# Antibody Fv variants against NADH-cytochrome b5 reductase 1

The target is the FAD-binding FR-type domain of human NADH-cytochrome b5 reductase 1.

Target sequence: NEKYLLRLLDKTTVSHNTKRFRFALPTAHHTLGLPVGKHIYLSTRIDGSLVIRPYTPVTSDEDQGYVDLVIKVYLKGVHPKFPEGGKMSQYLDSLKVGDVVEFRGPSGLLTYT

Starting Fv, with VH and VL each numbered sequentially: VH: EVQLVESGGGLVQPGGSLRLSCAASGFTFSSYFMNWVRQAPGKGLEWVGQILSKSLSYTTHYAESVKGRFTISRDDSKNSLYLQMNSLKTEDTAVYYCARPLDTPLDGLGYWGQGTTVTVSS VL: DIVMTQTPLSLSVTPGQPASISCKSSQSLEDPDGILHLNWVLQKPGQSPQRLIYEASFRDSGVPDRFSGSGSGTDFTLKISRVEAEDVGVYYCMQNLFLGTFGQGTKLEIK

In silico complex, binder last:
Amino acid sequence: NEKYLLRLLDKTTVSHNTKRFRFALPTAHHTLGLPVGKHIYLSTRIDGSLVIRPYTPVTSDEDQGYVDLVIKVYLKGVHPKFPEGGKMSQYLDSLKVGDVVEFRGPSGLLTYT
Amino acid sequence: EVQLVESGGGLVQPGGSLRLSCAASGFTFSSYFMNWVRQAPGKGLEWVGQILSKSLSYTTHYAESVKGRFTISRDDSKNSLYLQMNSLKTEDTAVYYCARPLDTPLDGLGYWGQGTTVTVSS
Amino acid sequence: DIVMTQTPLSLSVTPGQPASISCKSSQSLEDPDGILHLNWVLQKPGQSPQRLIYEASFRDSGVPDRFSGSGSGTDFTLKISRVEAEDVGVYYCMQNLFLGTFGQGTKLEIK
Repeated sequence: NEKYLLRLLDKTTVSHNTKRFRFALPTAHHTLGLPVGKHIYLSTRIDGSLVIRPYTPVTSDEDQGYVDLVIKVYLKGVHPKFPEGGKMSQYLDSLKVGDVVEFRGPSGLLTYT
Repeated sequence: EVQLVESGGGLVQPGGSLRLSCAASGFTFSSYFMNWVRQAPGKGLEWVGQILSKSLSYTTHYAESVKGRFTISRDDSKNSLYLQMNSLKTEDTAVYYCARPLDTPLDGLGYWGQGTTVTVSS
Repeated sequence: DIVMTQTPLSLSVTPGQPASISCKSSQSLEDPDGILHLNWVLQKPGQSPQRLIYEASFRDSGVPDRFSGSGSGTDFTLKISRVEAEDVGVYYCMQNLFLGTFGQGTKLEIK
């Protein structure tokens, strides 16, 4: 496994509870070498505990310099069977442009073109 | 009310091409990911592909069985979804449905059209 | 691709009796926050498909409460507590965690 520190470039509302998060790859010429339908992991510390969750990007190797995640945000008190909401999705929703998030994937995943 | 109406089906020879259309009404078409699903005679449902919204650059995804031969597009000004099918094979014979997520783009498919029939036969 | 496997493929039920359909996925359908992306779809004879259940256990609006869904991880079940004549058709499980894939379908018939 290899760790990548990627910066949030943009956060766009897609619907009332769904947002697109765009993260910068290390350079404008990098692509994510992830096969369509495979996932990468995001990791962070929430309340002192390490939280690691898989996400499948909507972007492909045709998208140079960035990777996009489209994520349903599960807010506290909204879903009846999930009263605390989603730990990772609420963390991501709290990010500001410029914040850095740790991604994890196989070594050599990023491809320079 | 949400309505999805497919058209453009017909009889075509193997190796031929056909373009299907889906007219949408009763919702803000531009805000939704749109999907094509097909059903071969006497068989089950098979997801064909999807096209995302403008905010996601109209990104498309395809089932492996049609990748490289089918192209999904949309025209948000006409509330229309399209499926361009090239290099058709007899196994592409099916009823083709357009489908939309129920409430949000990441929900399962909640609305379906009536379908349009494509027959690929020599 | 996420493979969805249904059992049985065919089911013949006396009216008023229960029915149960199993669906297994090749990988977990749980999203990063614990929500299950498993749907049940019914196609009645001569009709377009219609969704019955989303998030494994929630009924769509207008779906009778005799339909219930359950499961977690990779194993899911649709139950009909008392089968009625109008329930005839083919039932599909479908995942929407990534892209979409359907099970093979289970044909429900009345004896």

Every structure and outcome here reflects a computational prediction of the interface, not an experiment.

## 1. VL Pro32Leu

VL Pro32Leu, in CDR-L1, gives a far better predicted binder than the start and becomes the best design so far. The starting Fv has no reliable placement on the target. Now VL Leu32 makes a backbone hydrogen bond to target Arg53 and nestles against Arg53, Tyr55, Ile71 and Met88. Leucine probably reaches into this largely hydrophobic patch better than proline's compact ring.

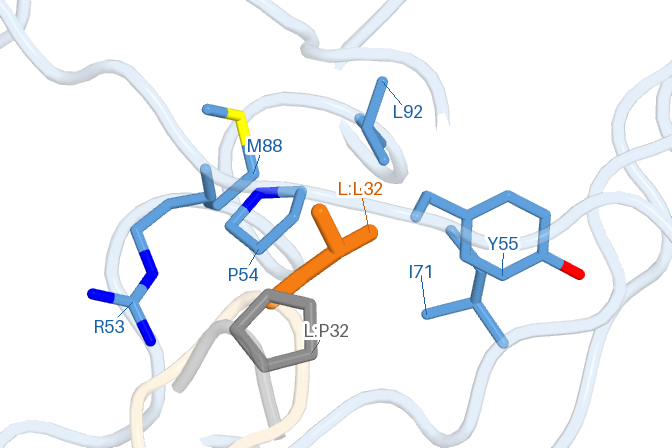
VL Pro32Leu, with the old side chain gray, the new one orange, and target residues including Arg53, Tyr55, Ile71 and Met88 blue. In every panel, a dashed line is a polar contact in that particular model; the text follows the consensus of the predictions, so the two can differ.

## 2. VH Pro105Asp

With VH Pro105Asp in CDR-H3, the candidate is a far poorer predicted binder and is dropped. The proline rests against target Ser15, whereas the aspartate variant cannot be placed with confidence. Partly burying a negative charge here may be costly.

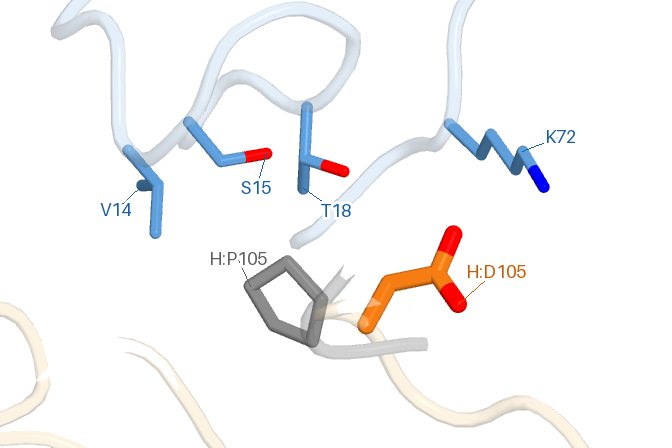
VH Pro105Asp beside target Val14, Ser15, Thr18 and Lys72.

## 3. VH Ser57Gly + VH Tyr58Ser + VL Leu32Pro

VH Ser57Gly + VH Tyr58Ser + VL Leu32Pro is a poorer predicted binder and is not kept. Neither VH position, both in CDR-H2, touches the target consistently before or after. VL Pro32 retains target Arg53 and Tyr55 but loses Ile71 and Met88, and CDR-H3 contacts shift. The lost hydrophobic packing is a plausible cause, though this candidate does not separate the substitutions.

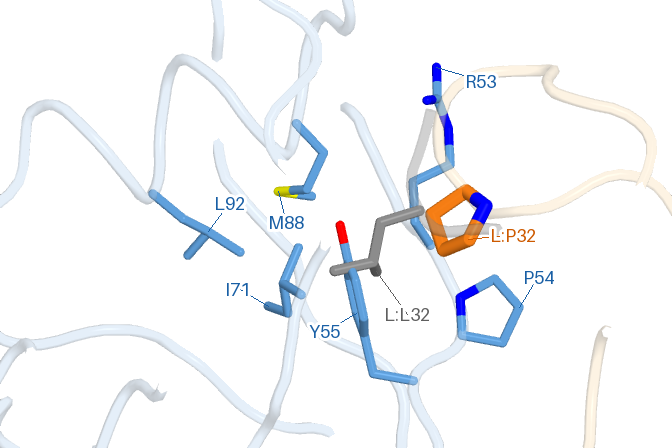
VL Leu32Pro beside target Arg53, Tyr55, Ile71 and Met88.

## 4. VL Phe98Leu

VL Phe98Leu, in CDR-L3, leaves predicted binding about the same, so phenylalanine stays. Its ring covers target Val36, Gly37 and Thr56, while leucine reaches only Thr56. New CDR-L1 contacts with target His79 and Phe82 may compensate, or the ring's extra reach may matter little.

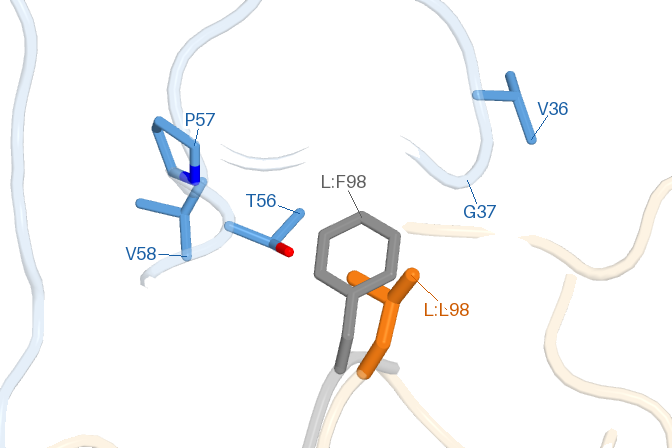
VL Phe98Leu near target Val36, Gly37 and Thr56.

## 5. VH Thr104Tyr + VL Leu32Trp + VL Ile35Tyr

Combining VH Thr104Tyr + VL Leu32Trp + VL Ile35Tyr yields a far poorer predicted binder, which is set aside. Beforehand, VH Thr104 meets target His16 and Asn17, VL Leu32 fills its hydrophobic patch, and VL Ile35 lies against target Tyr74 and Phe82. Afterwards no dependable arrangement emerges. The bulky aromatics may crowd the interface, but none can be blamed individually.

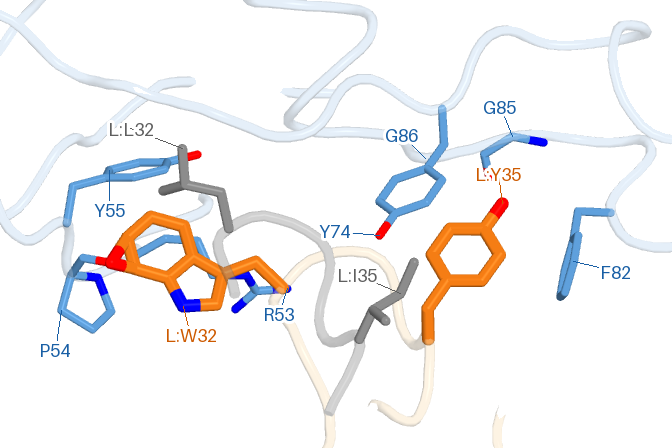
VL Leu32Trp and VL Ile35Tyr with target Arg53, Tyr55, Tyr74 and Phe82.

## 6. VH Leu56Glu

VH Leu56Glu, in CDR-H2, makes a poorer predicted binder, and leucine is retained. Leucine lies across target Val14, Arg20 and Val70. Glutamate forms a salt bridge with Arg20, but loses Val14 and sits near the negatively charged target Asp68. Repulsion and reduced nonpolar contact probably outweigh the new ion pair.

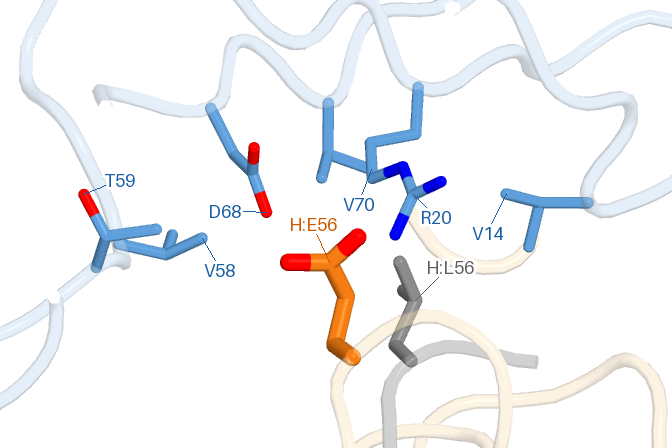
VH Leu56Glu among target Val14, Arg20, Asp68 and Val70.

## 7. VL Ile35Val

The CDR-L1 substitution VL Ile35Val produces a far poorer predicted binder and is discarded. Isoleucine leans on the rings of target Tyr74 and Phe82; with valine, the Fv's placement becomes uncertain. Valine is only one carbon smaller, which suggests that reach toward these rings matters.

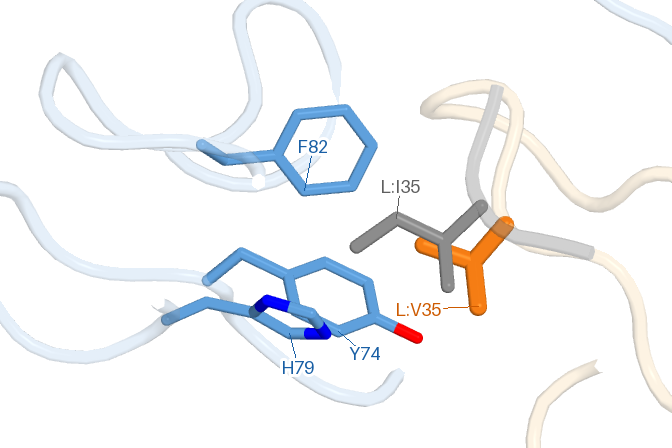
VL Ile35Val beside target Tyr74, His79 and Phe82.

## 8. VH Thr104Gly

VH Thr104Gly is a better predicted binder and becomes the best design so far, with VL Leu32 carried along. Threonine presses against target His16 and Asn17, which glycine only grazes. VH His61, in the framework, gains a hydrogen bond to the backbone of target Val58, and VL Phe98 also reaches that valine, while VL Phe58 loses target Pro80. Removing the side chain may let CDR-H3 relax and the Fv settle differently.

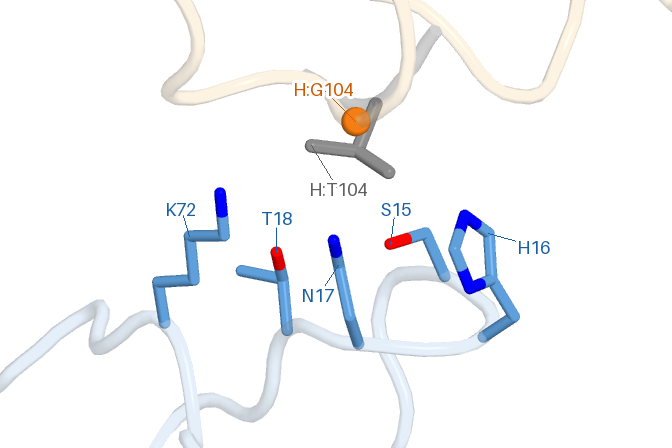
VH Thr104Gly near target Ser15, His16, Asn17 and Thr18.

## 9. VH Pro105Gln + VL Ile35Leu + VL His37Glu

VH Pro105Gln + VL Ile35Leu + VL His37Glu is a comparable predicted binder and is not adopted. VH Gln105 keeps target Ser15 and Thr18 and adds Val14. VL Leu35 preserves the packing with target Tyr74 and Phe82, and VL Glu37, like histidine, merely brushes Tyr74. Elsewhere, gains such as a salt bridge from VH Lys67 to target Asp61 may be offset by lost hydrogen bonds to target His16 and Lys87.

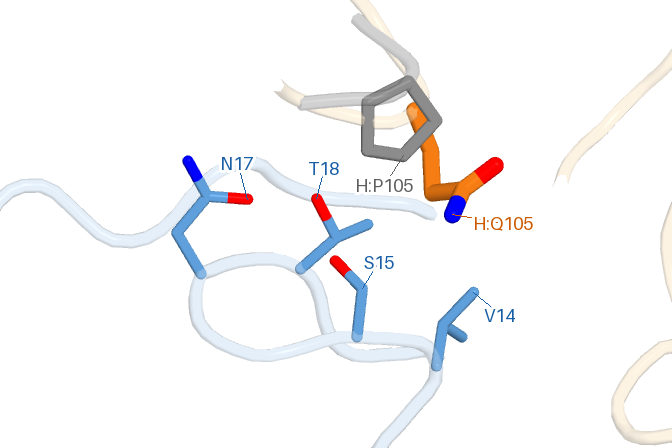
VH Pro105Gln beside target Val14, Ser15, Asn17 and Thr18.

## 10. VH Phe33Trp + VH Ser55Lys + VL His37Glu

Together, VH Phe33Trp + VH Ser55Lys + VL His37Glu give a better predicted binder, and all join the best design so far. In CDR-H1, phenylalanine touches target Val14, whereas tryptophan meets Val70. In CDR-H2, serine's glancing contacts give way to a hydrogen bond from lysine to the backbone of target Thr13. In CDR-L1, glutamate forms a salt bridge with target Lys72. Each could help, but none is tested alone, and the same glutamate lacks that bridge in candidate 9.

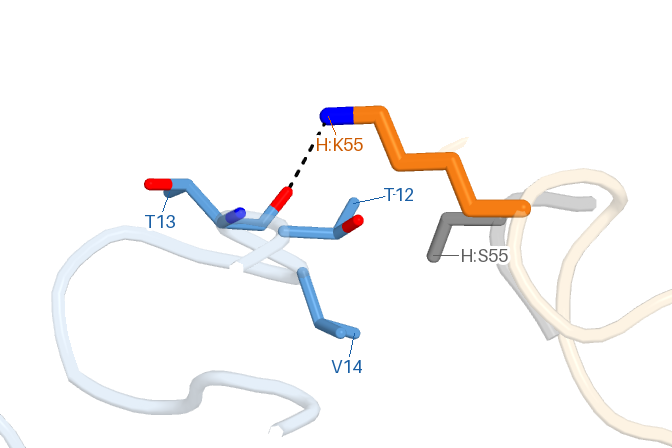
VH Ser55Lys alongside target Thr12, Thr13 and Val14.

## 11. VH Pro105Gln

On its own, VH Pro105Gln is about as good a predicted binder as the best design so far, so proline remains. Glutamine holds target Ser15 but loses Thr18, while neighboring CDR-H3 residues gain backbone hydrogen bonds to target His16 and Lys72. The proline ring thus seems dispensable, pointing to aspartate's charge or shape as the problem in candidate 2.

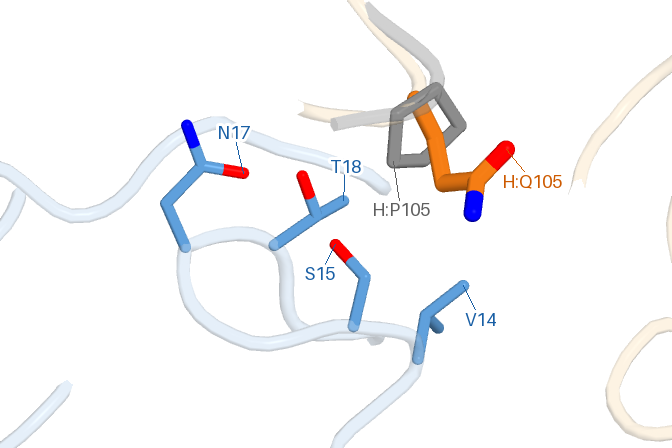
VH Pro105Gln with target Val14, Ser15, Asn17 and Thr18.

## 12. VL Ile35Leu

Predicted binding is essentially unchanged by VL Ile35Leu, and isoleucine stays. Both side chains contact target Tyr74 and Phe82, although VL Phe58 loses touch with the latter. Taken with the valine result, this suggests that size matters more than branching here.

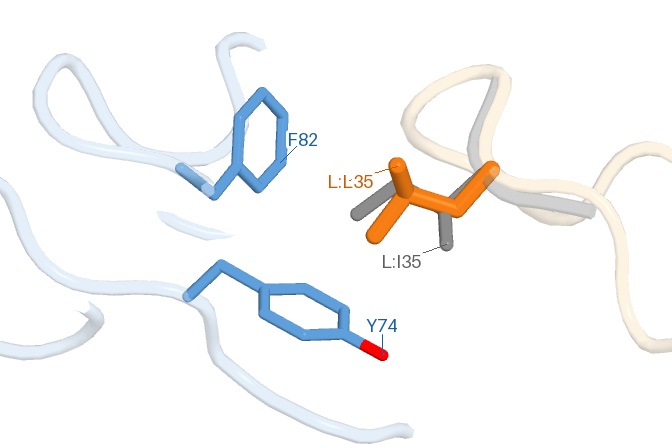
VL Ile35Leu next to target Tyr74 and Phe82.

## 13. VL Phe98Tyr

VL Phe98Tyr gives a similar predicted binder and is not carried forward. Tyrosine keeps target Thr56 and Val58 but gives up Val36 and Gly37, and VH Leu56 loses target Val70. As in candidate 4, the contacts with target Val36 and Gly37 appear optional.

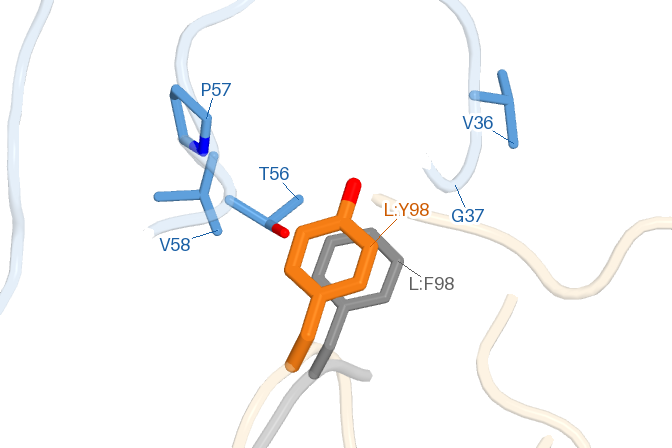
VL Phe98Tyr near target Val36, Gly37, Thr56 and Val58.

## 14. VL Leu32Pro

Made alone, VL Leu32Pro results in a far poorer predicted binder, so leucine is kept. Proline preserves the backbone hydrogen bond to target Arg53 and the packing with Arg53 and Tyr55, but again misses Ile71 and Met88. Despite some gains elsewhere, salt bridges from VL Glu30 to target Arg53 and from VL Glu55 to target Lys72 also disappear. Leucine likely both fills the patch and positions the surrounding loops.

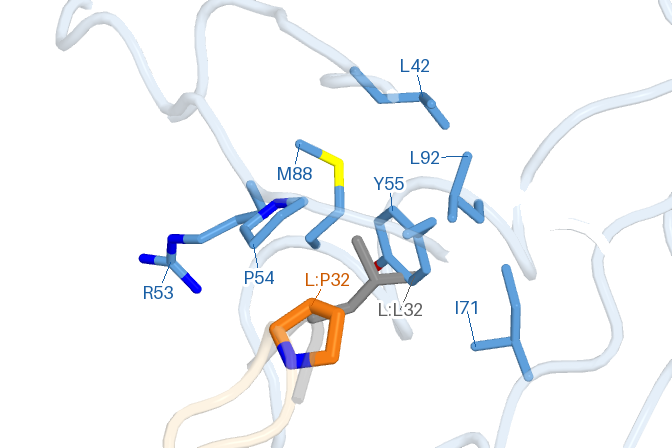
VL Leu32Pro among target Leu42, Arg53, Tyr55, Ile71 and Met88.

## 15. VH Ser53Thr

With VH Ser53Thr in CDR-H2, the candidate is an equivalent predicted binder, and serine remains. Serine only skims target Val14, and threonine makes no consistent contact, fitting a peripheral position. VH Leu56 again loses target Val70 without evident cost.

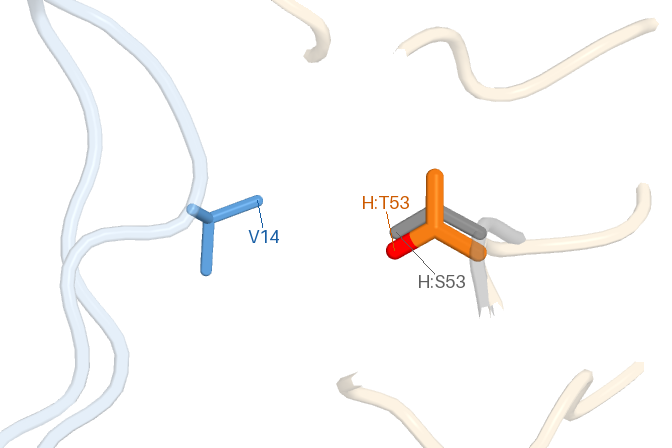
VH Ser53Thr near target Val14.

## The resulting design

Candidate 10 is the overall best, carrying VH Phe33Trp + VH Ser55Lys + VH Thr104Gly + VL Pro32Leu + VL His37Glu. It is a far better predicted binder than the start, with an interface modelled at moderate confidence.

Final sequence: VH: EVQLVESGGGLVQPGGSLRLSCAASGFTFSSYWMNWVRQAPGKGLEWVGQILSKKLSYTTHYAESVKGRFTISRDDSKNSLYLQMNSLKTEDTAVYYCARPLDGPLDGLGYWGQGTTVTVSS VL: DIVMTQTPLSLSVTPGQPASISCKSSQSLEDLDGILELNWVLQKPGQSPQRLIYEASFRDSGVPDRFSGSGSGTDFTLKISRVEAEDVGVYYCMQNLFLGTFGQGTKLEIK

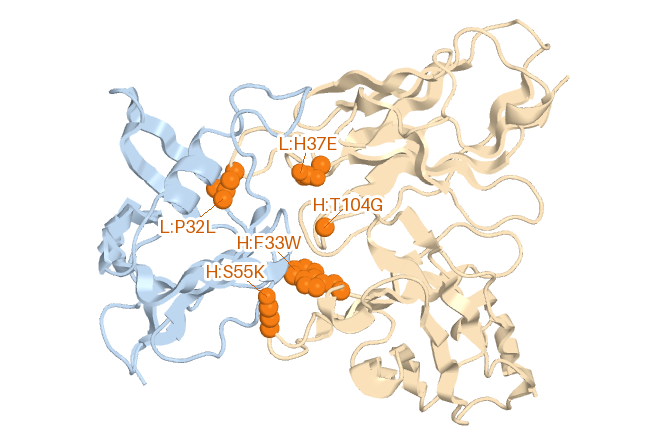
The whole complex, with the target pale blue, the Fv pale orange, and side chains that differ from the start as orange spheres.

## What the predictions favor

The clearest preferences lie in CDR-L1: leucine at VL 32 to reach target Ile71 and Met88, and isoleucine or leucine at VL 35 against target Tyr74 and Phe82. In VH, the predictions favor leucine at 56, glycine at 104, and uncharged proline or glutamine at 105. VH Trp33, VH Lys55 and VL Glu37 are favored as a group.

Acidic side chains complement the target's basic residues in the final model: VH Asp107, VL Glu37 and VL Glu55 pair with target Lys72, and VL Glu30 with target Arg53. VL Asp33 hydrogen-bonds to the target backbone from Lys87 to Ser89, and VH Leu106 lies against target Val70 and Ile71. None of these Fv positions is varied alone. VL 98 and VH 53 tolerate the conservative changes tried.

The predictions argue against proline at VL 32, valine at VL 35, aspartate at VH 105, glutamate at VH 56 near target Asp68, and large aromatics introduced together at VH 104, VL 32 and VL 35.